# Editing an antibody Fv against an Ambispora protein

The starting design is an antibody Fv that sits across a largely helical surface of its target, 8054_t:CDS:1 from Ambispora. The target sequence shown may be one domain of that protein.

Target: MTVHTILLIQKTNSRSTRTWFDYSTVALATEAIIAMHEARLTEQYPNLSHINYSVDQLLSFIDEHQEFHALVYDQNLKAYMPRDRNWVKEKVVGHLRRNLQQQNSMELDQPTKEKL

Starting design: VH: EVKLHQSGAELVNPGASVKISCKAPGYSSTYPYIEWVKQRPGHGLEWIGEIDTDNGETNYNEKFKDKATFTADTSSNTAYMQLSSLTSDDSAVYYCAKFYFAYWGQGTTVTVSS VL: DIELTQSPSSMYASLGERVTITCKASQDVNGFFNWFQQKPGKSPKTLIYHTKRLNDGVPSRFSGSGSGQDYSLIISSLEFEDMGIYYCLQSLFSPFTFGGGTKLELK

Predicted starting complex, target first:
């Protein structure tokens, strides 16, 4: 409801790969970006039940796209504010950090994970 | 490059408080986290905590939670750290920084008189 | 707290030498690992963030590598301006923690 977020993505230099997604919050947008990265890893490694990746690998996923930025609604201005690739990266890193802090305390050294 | 500018050196009495400012020149909405760091000879570098300048959320090192208080003023692009109940152990150089973008303030020396 | 064991604590090296500084975290920090340089009387300068990403304006002779608990900073060919103290930092688990530093001196 409060911070409508539009992701603007172009995968290659071809304009036919341009697309967009919208989310009701910034947090949902960052979750979706992480899910896109994880879905791609699952396609590349379909025999693994769980895939470990580093923060650098997530950031590389974003950098592989020709364009990757956002428009974020600002209620005070009643307008969408452009947010560049670096802003997107910082928000996604913050979200990944929180996920890992929570997961690590609960996983108790699971040996079945594969590292990339 | 964007530089973080800190307020000047402080010479203060024990038991007093000091407030250090950290300003980004111009608008800086792309840098939501400001980190605060303490440096003393013999004690290395210590992370005090951070503030998210987008929403005002703070995360303190437990060691400093009763010593430091972070605030931010988005209209002036300025973050603040207040140090309270100063003792000689608080004499140090204090930095504001962003770890991911290589911007550190010039440092603020706080000297608590003996 | 996560302990960072930085090695060596000091070293001498000659101009043009390859220099490697290592840092081991007490648990997996998933690449949230950073390297700083500090010269006498100056504030720290970030060289490498997130394991291997070179900060703007940092010479390409600097590089980073590592994963999990083990991280390295490499200077491919030492220059006179590279002398100073180098620190590692993990930025995943609160409180964020620094290594003890490596003093790099010209031989």

Numbering runs sequentially along each chain rather than following an antibody scheme. All structures and effects here come from computational prediction, not from measurement.

The light chain provides most of the initial contacts. Light-chain F32 and H50 rest against a nonpolar patch around target V55 and V93, light-chain K52 and R53 face target D56, and CDR-L3 follows the target helix from R97 to N104. Heavy-chain D54 and K98 form salt bridges with target K91 and E90, respectively, while heavy-chain Y100 hydrogen-bonds to target R97.

Each design is made from, and compared with, the best one so far, called the working design.

## Light-chain L92D

With L92D, the predicted affinity for the target falls sharply. In CDR-L3, the leucine lies against target R97 and L100, and its backbone hydrogen-bonds to target Q101. The aspartate variant cannot be placed reliably. A negative charge might seem to suit the nearby arginine, but it probably cannot replace the nonpolar contact.

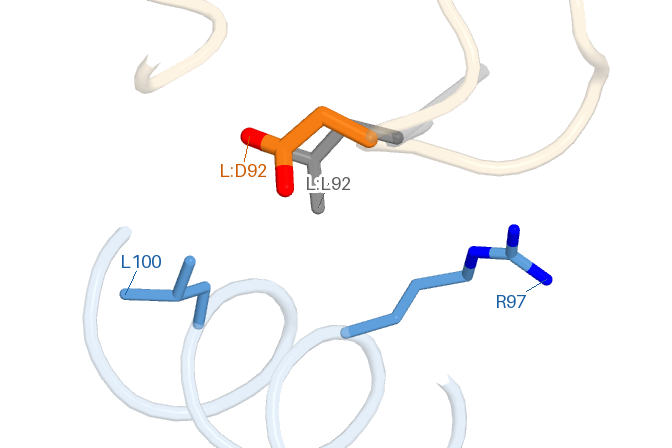
Light-chain L92D, overlaid on the earlier pose near target R97 and L100, with the old side chain gray, the new one orange and target residues blue. Only one of the repeated predictions is pictured each time, with dashes for its possible hydrogen bonds; the description keeps to bonds found in a majority of the models.

## Light-chain R53A

The R53A mutant should bind the target less avidly than the working design. This CDR-L2 arginine forms salt bridges with target D56 and D63, hydrogen-bonds to S60 and the D56 backbone, and leans on L59. Alanine keeps no consistent contact. These interactions apparently outweigh any repulsion between the arginine and nearby target K89.

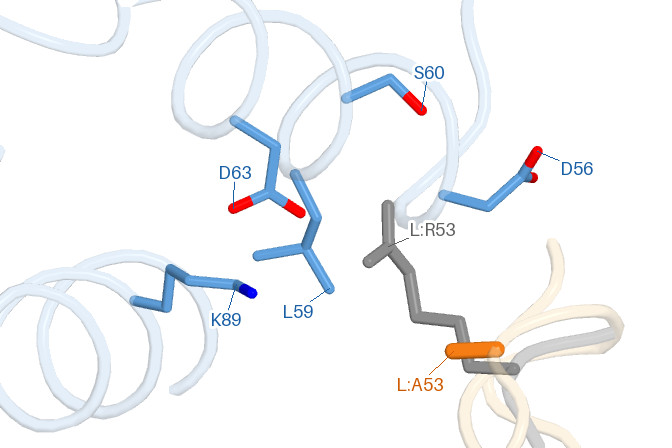
Light-chain R53A with target D56, L59, S60, D63 and K89.

## Light-chain L92I

L92I is predicted to be strongly unfavorable for binding. Leucine's fit against target R97 and L100 gives way to an uncertain pose. Isoleucine has the same size and similar hydrophobicity but branches closer to the backbone, which suggests that shape matters here.

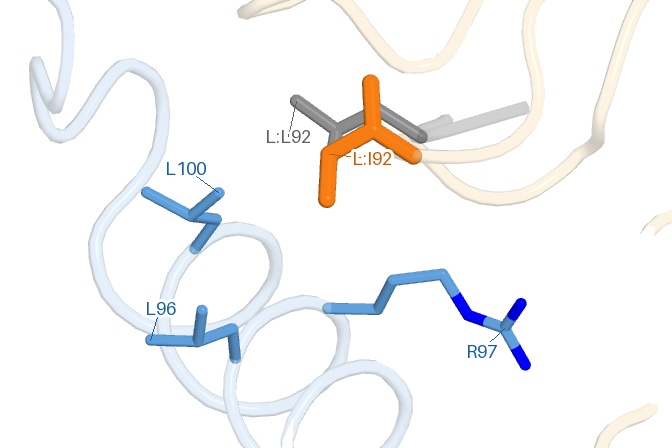
Light-chain L92I with target L96, R97 and L100.

## Light-chain G31F

In predicted binding, the G31F variant is impaired. The CDR-L1 glycine only grazes target V55, and with phenylalanine the placement of the binder becomes doubtful. The contacts offer no clear cause, though the ring may lack room or the loop may need glycine's flexibility.

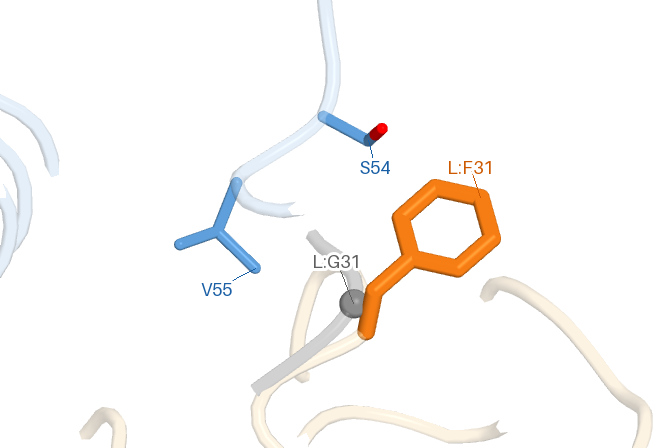
Light-chain G31F with target S54 and V55.

## Heavy-chain Y100A

Provided Y100A is present, the binder's hold on the target is expected to loosen greatly. The CDR-H3 tyrosine hydrogen-bonds to target R97, whereas the alanine variant has no dependable pose. Alanine removes both the hydroxyl and the ring, so this design alone cannot tell us which matters.

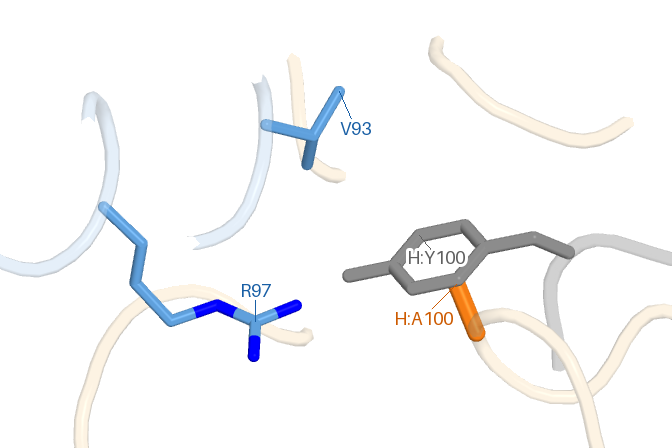
Heavy-chain Y100A, overlaid on the earlier pose near target V93 and R97.

## Heavy-chain Y100F

After Y100F, the binder is predicted to hold the target far more tightly than the working design does. The hydrogen bond to target R97 disappears, and the ring now nestles against target K89, E90 and V93. Heavy-chain T30 also gains contact with target D84, including a hydrogen bond, and pairs backbone to backbone with target W87.

The ring therefore seems to be the useful part. Without a hydroxyl to satisfy, it can presumably settle against valine and the carbon stretches of the charged side chains. Y100F joins the working design.

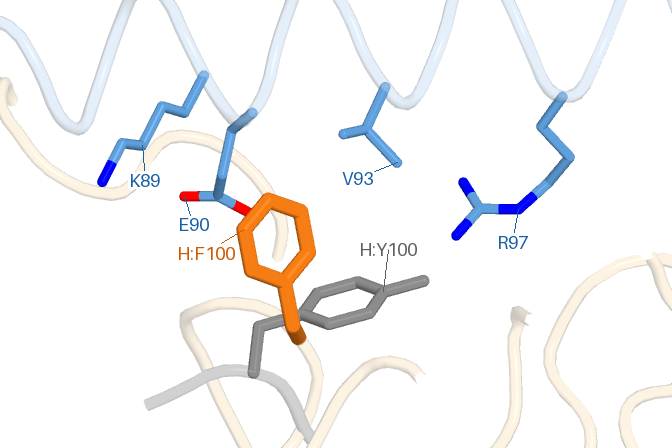
Heavy-chain Y100F with target K89, E90, V93 and R97.

## Heavy-chain Y33M

With Y33M, the computed affinity rises. The CDR-H1 tyrosine lies against target E90 and K91; methionine stays against E90 and adds a hydrogen bond to it through its backbone. Heavy-chain Y31 gains a hydrogen bond to target N86, although heavy-chain T30 loses its bond to target D84 and heavy-chain F99 its contact with E90.

A slimmer, more flexible side chain may let the backbone approach the helix. Y33M is carried forward alongside Y100F.

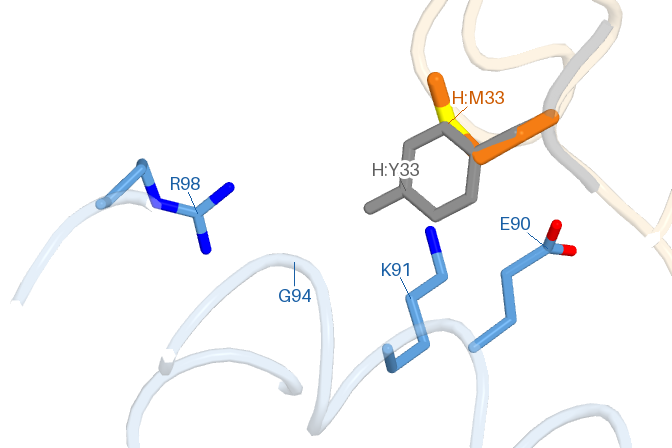
Heavy-chain Y33M with target E90, K91, G94 and R98.

## Light-chain N30L

The N30L mutant should bind much less avidly than the working design. The CDR-L1 asparagine hydrogen-bonds to the backbone of target Y53, pairs backbone to backbone with V55 and touches L100. Leucine keeps L100 and reaches target M106, but the hydrogen bonds vanish. The extra nonpolar contact seems a poor trade for bonds that position the loop.

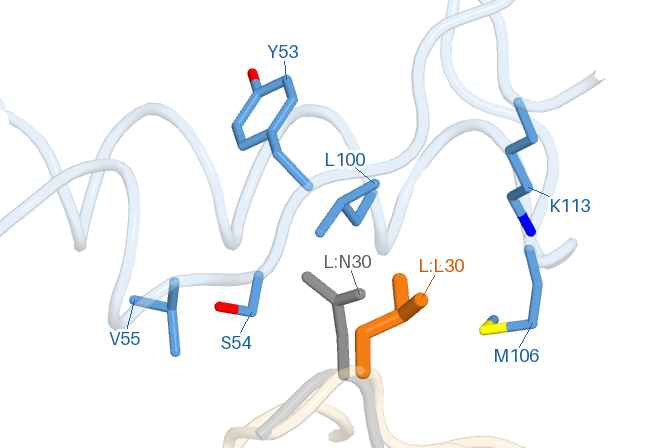
Light-chain N30L with target Y53, S54, V55, L100, M106 and K113.

## Light-chain L92T

L92T is computed to be highly unfavorable for binding. Where leucine covers target R97 and L100, threonine leaves the pose unresolved. It is shorter, more polar and branched like isoleucine, so it probably fills this space poorly.

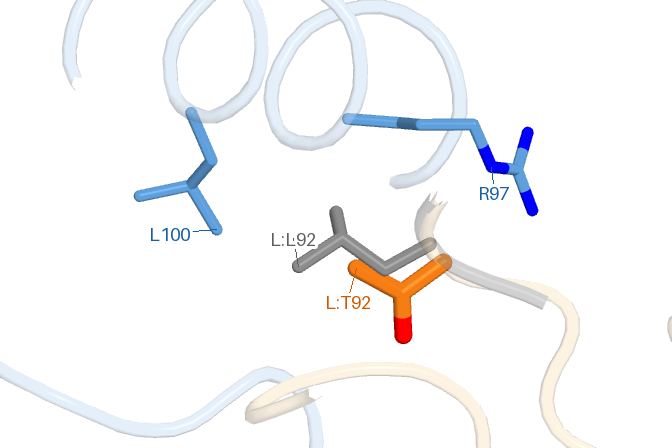
Light-chain L92T, overlaid on the earlier pose near target R97 and L100.

## Heavy-chain D54N

The D54N variant is severely impaired in modelled binding. In CDR-H2, the aspartate hydrogen-bonds to target W87 and lies against K91, forming a salt bridge with it. Asparagine merely brushes W87. Because the two side chains are so similar in shape, the lost negative charge is the likely cause.

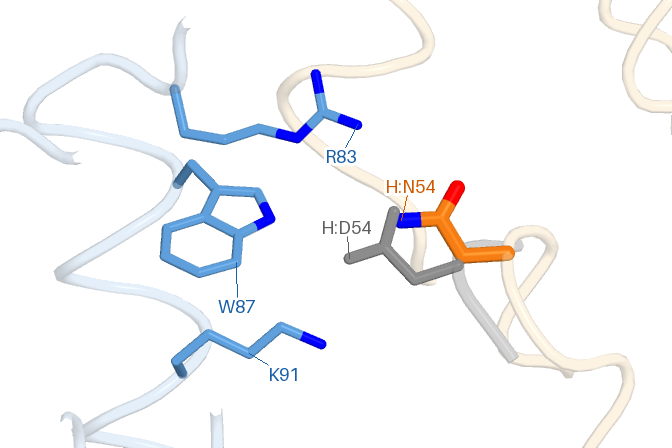
Heavy-chain D54N with target R83, W87 and K91.

## Heavy-chain S29F

With S29F in place, the binder's predicted hold stays about the same. The CDR-H1 serine only skims target R83 and W87, and phenylalanine finds no lasting contact. Heavy-chain F99 regains target E90, while heavy-chain D54 no longer rests against target K91. The position appears peripheral, and the working design keeps serine.

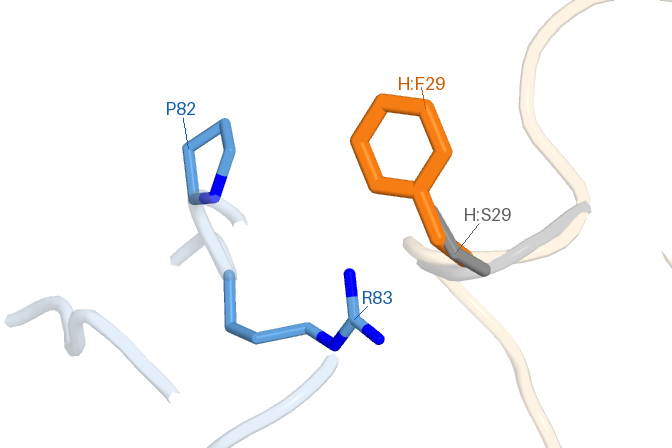
Heavy-chain S29F with target P82 and R83.

## Light-chain L92W

After L92W, the binder is expected to hold the target far more loosely than the working design does. Tryptophan still lies against target R97 and L100, but the backbone hydrogen bond to Q101 is gone. Light-chain N30 also loses its contacts with target Y53, V55 and L100, suggesting that the bulky ring displaces the neighboring loop.

Heavy-chain E50 and D54 gain salt bridges to target R97 and R83, respectively, and the heavy-chain F99 backbone bonds to target E90. These gains do not make up the difference.

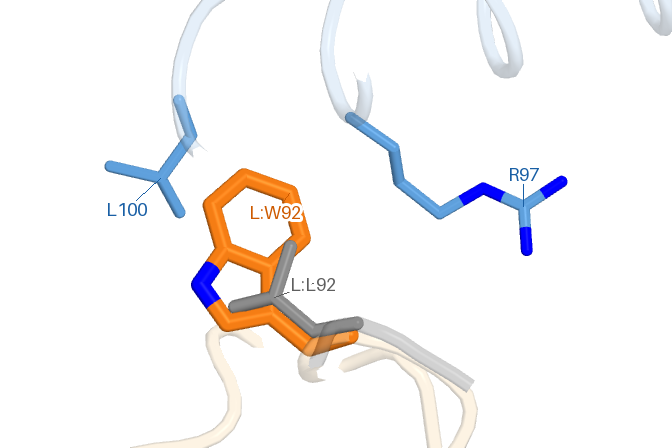
Light-chain L92W with target R97 and L100.

## Heavy-chain S29T

With S29T, the predicted affinity stays roughly where it was. Serine's faint contact with target R83 and W87 gives way to no regular contact at all. As with phenylalanine, this side chain seems to contribute little, and the edit is not kept.

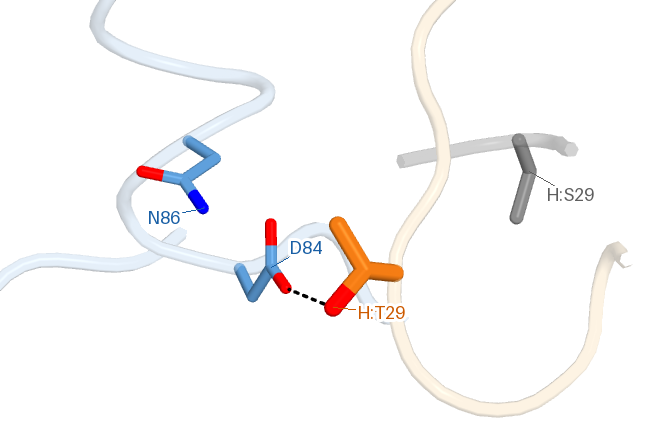
Heavy-chain S29T near target D84 and N86, with the old binder overlaid on the new pose.

## Heavy-chain F100Y

The F100Y mutant should bind far less avidly than the working design. Phenylalanine rests against target K89, E90 and V93. The restored tyrosine keeps E90 and V93 and hydrogen-bonds to the backbone of K89 and E90. Heavy-chain D54 gains a salt bridge with target R83, while heavy-chain F99 loses target N86.

New hydrogen bonds do not guarantee a gain: burying a hydroxyl means stripping away its water, and it may also shift the ring. Phenylalanine stays.

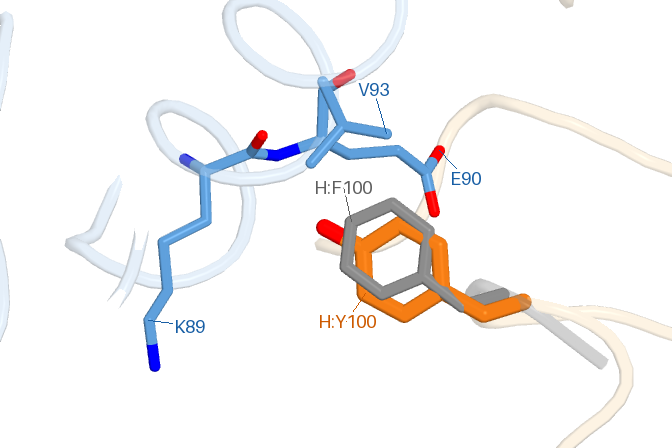
Heavy-chain F100Y with target K89, E90 and V93.

## Light-chain L92Q

L92Q is predicted to be very unfavorable for binding. Leucine's contacts with target R97, L100 and Q101 give way to a pose too uncertain to interpret. Glutamine is flexible but ends in a polar amide, so its result fits a site that needs both leucine's shape and its nonpolar surface.

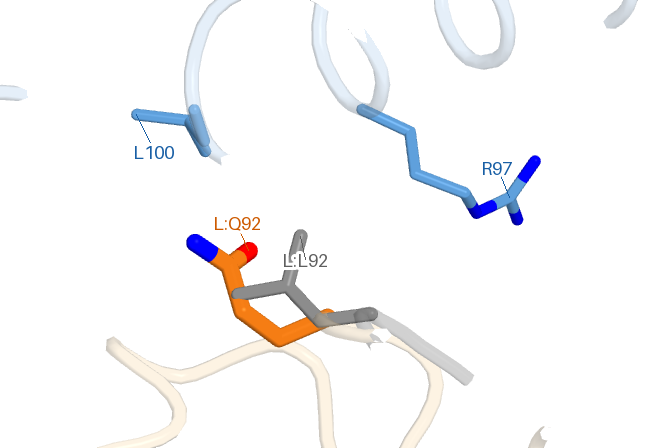
Light-chain L92Q, overlaid on the earlier pose near target R97 and L100.

## Light-chain F32G

In computed binding, the F32G variant is badly impaired. This CDR-L1 ring sits among target V55, V93, L96, R97 and L100, and with glycine no reliable arrangement emerges. Removing the side chain probably empties the center of the nonpolar patch and may also make the loop floppier.

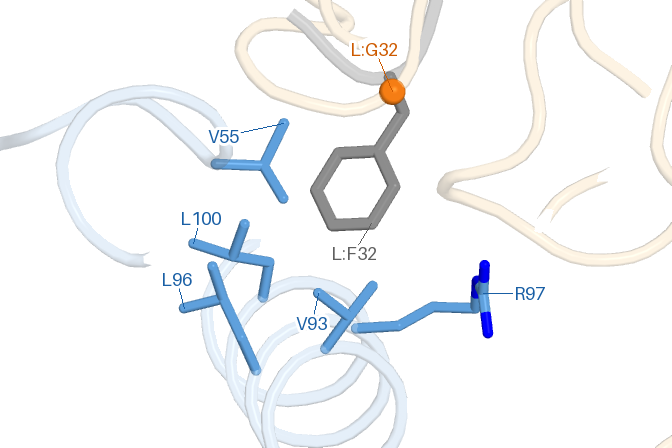
Light-chain F32G, overlaid on the earlier pose near target V55, V93, L96, R97 and L100.

## Heavy-chain T30N

Provided T30N is present, the binder's hold is predicted to tighten. In the working design, this CDR-H1 threonine simply rests against target D84. Asparagine keeps that contact, hydrogen-bonds to both the side chain and backbone of D84, and pairs backbone to backbone with target W87. Heavy-chain F99 also regains contact with target E90 and bonds to it through its backbone.

The amide's longer reach and ability to both donate and accept hydrogen bonds seem to suit this polar edge. T30N joins the working design.

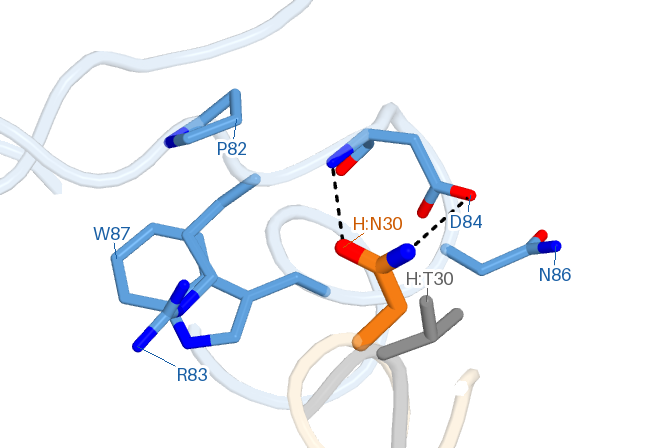
Heavy-chain T30N with target P82, R83, D84, N86 and W87.

## Heavy-chain M33R

After M33R, the binder should hold the target about as tightly as the working design does. Arginine retains the backbone hydrogen bond to target E90 but loses methionine's close fit against it, and brings positive charge near target R97 and R98. Heavy-chain F99 loses its backbone bond to E90.

These changes cost surprisingly little, perhaps because both flexible side chains allow the backbone bond at position 33 that tyrosine lacks. Methionine stays.

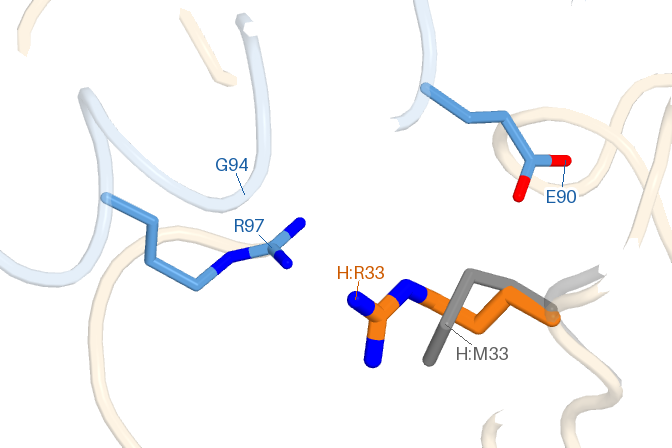
Heavy-chain M33R with target E90, G94 and R97.

## The resulting design

The best design carries heavy-chain T30N, Y33M and Y100F, with the light chain unchanged. It is predicted to bind far better than the starting design, and its interface is modelled with confidence.

Final design: VH: EVKLHQSGAELVNPGASVKISCKAPGYSSNYPMIEWVKQRPGHGLEWIGEIDTDNGETNYNEKFKDKATFTADTSSNTAYMQLSSLTSDDSAVYYCAKFFFAYWGQGTTVTVSS VL: DIELTQSPSSMYASLGERVTITCKASQDVNGFFNWFQQKPGKSPKTLIYHTKRLNDGVPSRFSGSGSGQDYSLIISSLEFEDMGIYYCLQSLFSPFTFGGGTKLELK

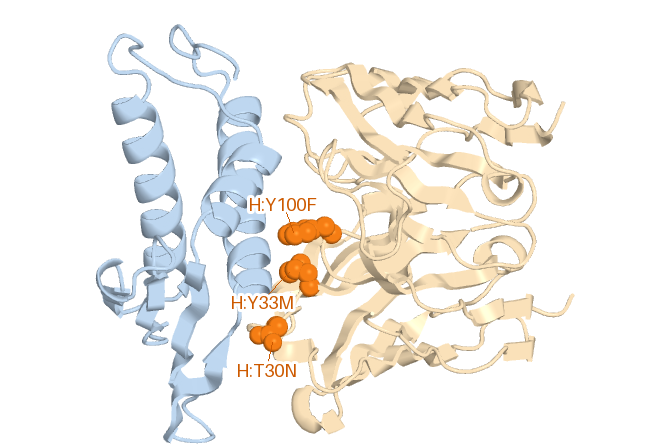
The whole final complex, with the target pale blue, the binder pale orange and the side chains that differ from the start as orange spheres.

## What this target wants from a binder

The predictions favor well-fitted nonpolar side chains along the target helix from K89 to L100: phenylalanine at heavy-chain 100, phenylalanine at light-chain 32 and leucine at light-chain 92, where even isoleucine fares much worse.

Around these, they favor matched polar partners. Heavy-chain D54 supplies a negative charge for target K91, and light-chain R53 a positive one for target D56 and D63. Asparagine at heavy-chain 30 bonds to target D84, and asparagine at light-chain 30 to the target backbone around Y53 and V55. At heavy-chain 33, flexible methionine or arginine accompanies a backbone bond to target E90, while heavy-chain 29 tolerates both substitutions tried.

The predictions argue against adding a hydroxyl at heavy-chain 100, removing the ring there or at light-chain 32, replacing light-chain L92, putting a bulky ring at light-chain 31, neutralizing the paired charges, or trading backbone hydrogen bonds for extra nonpolar surface.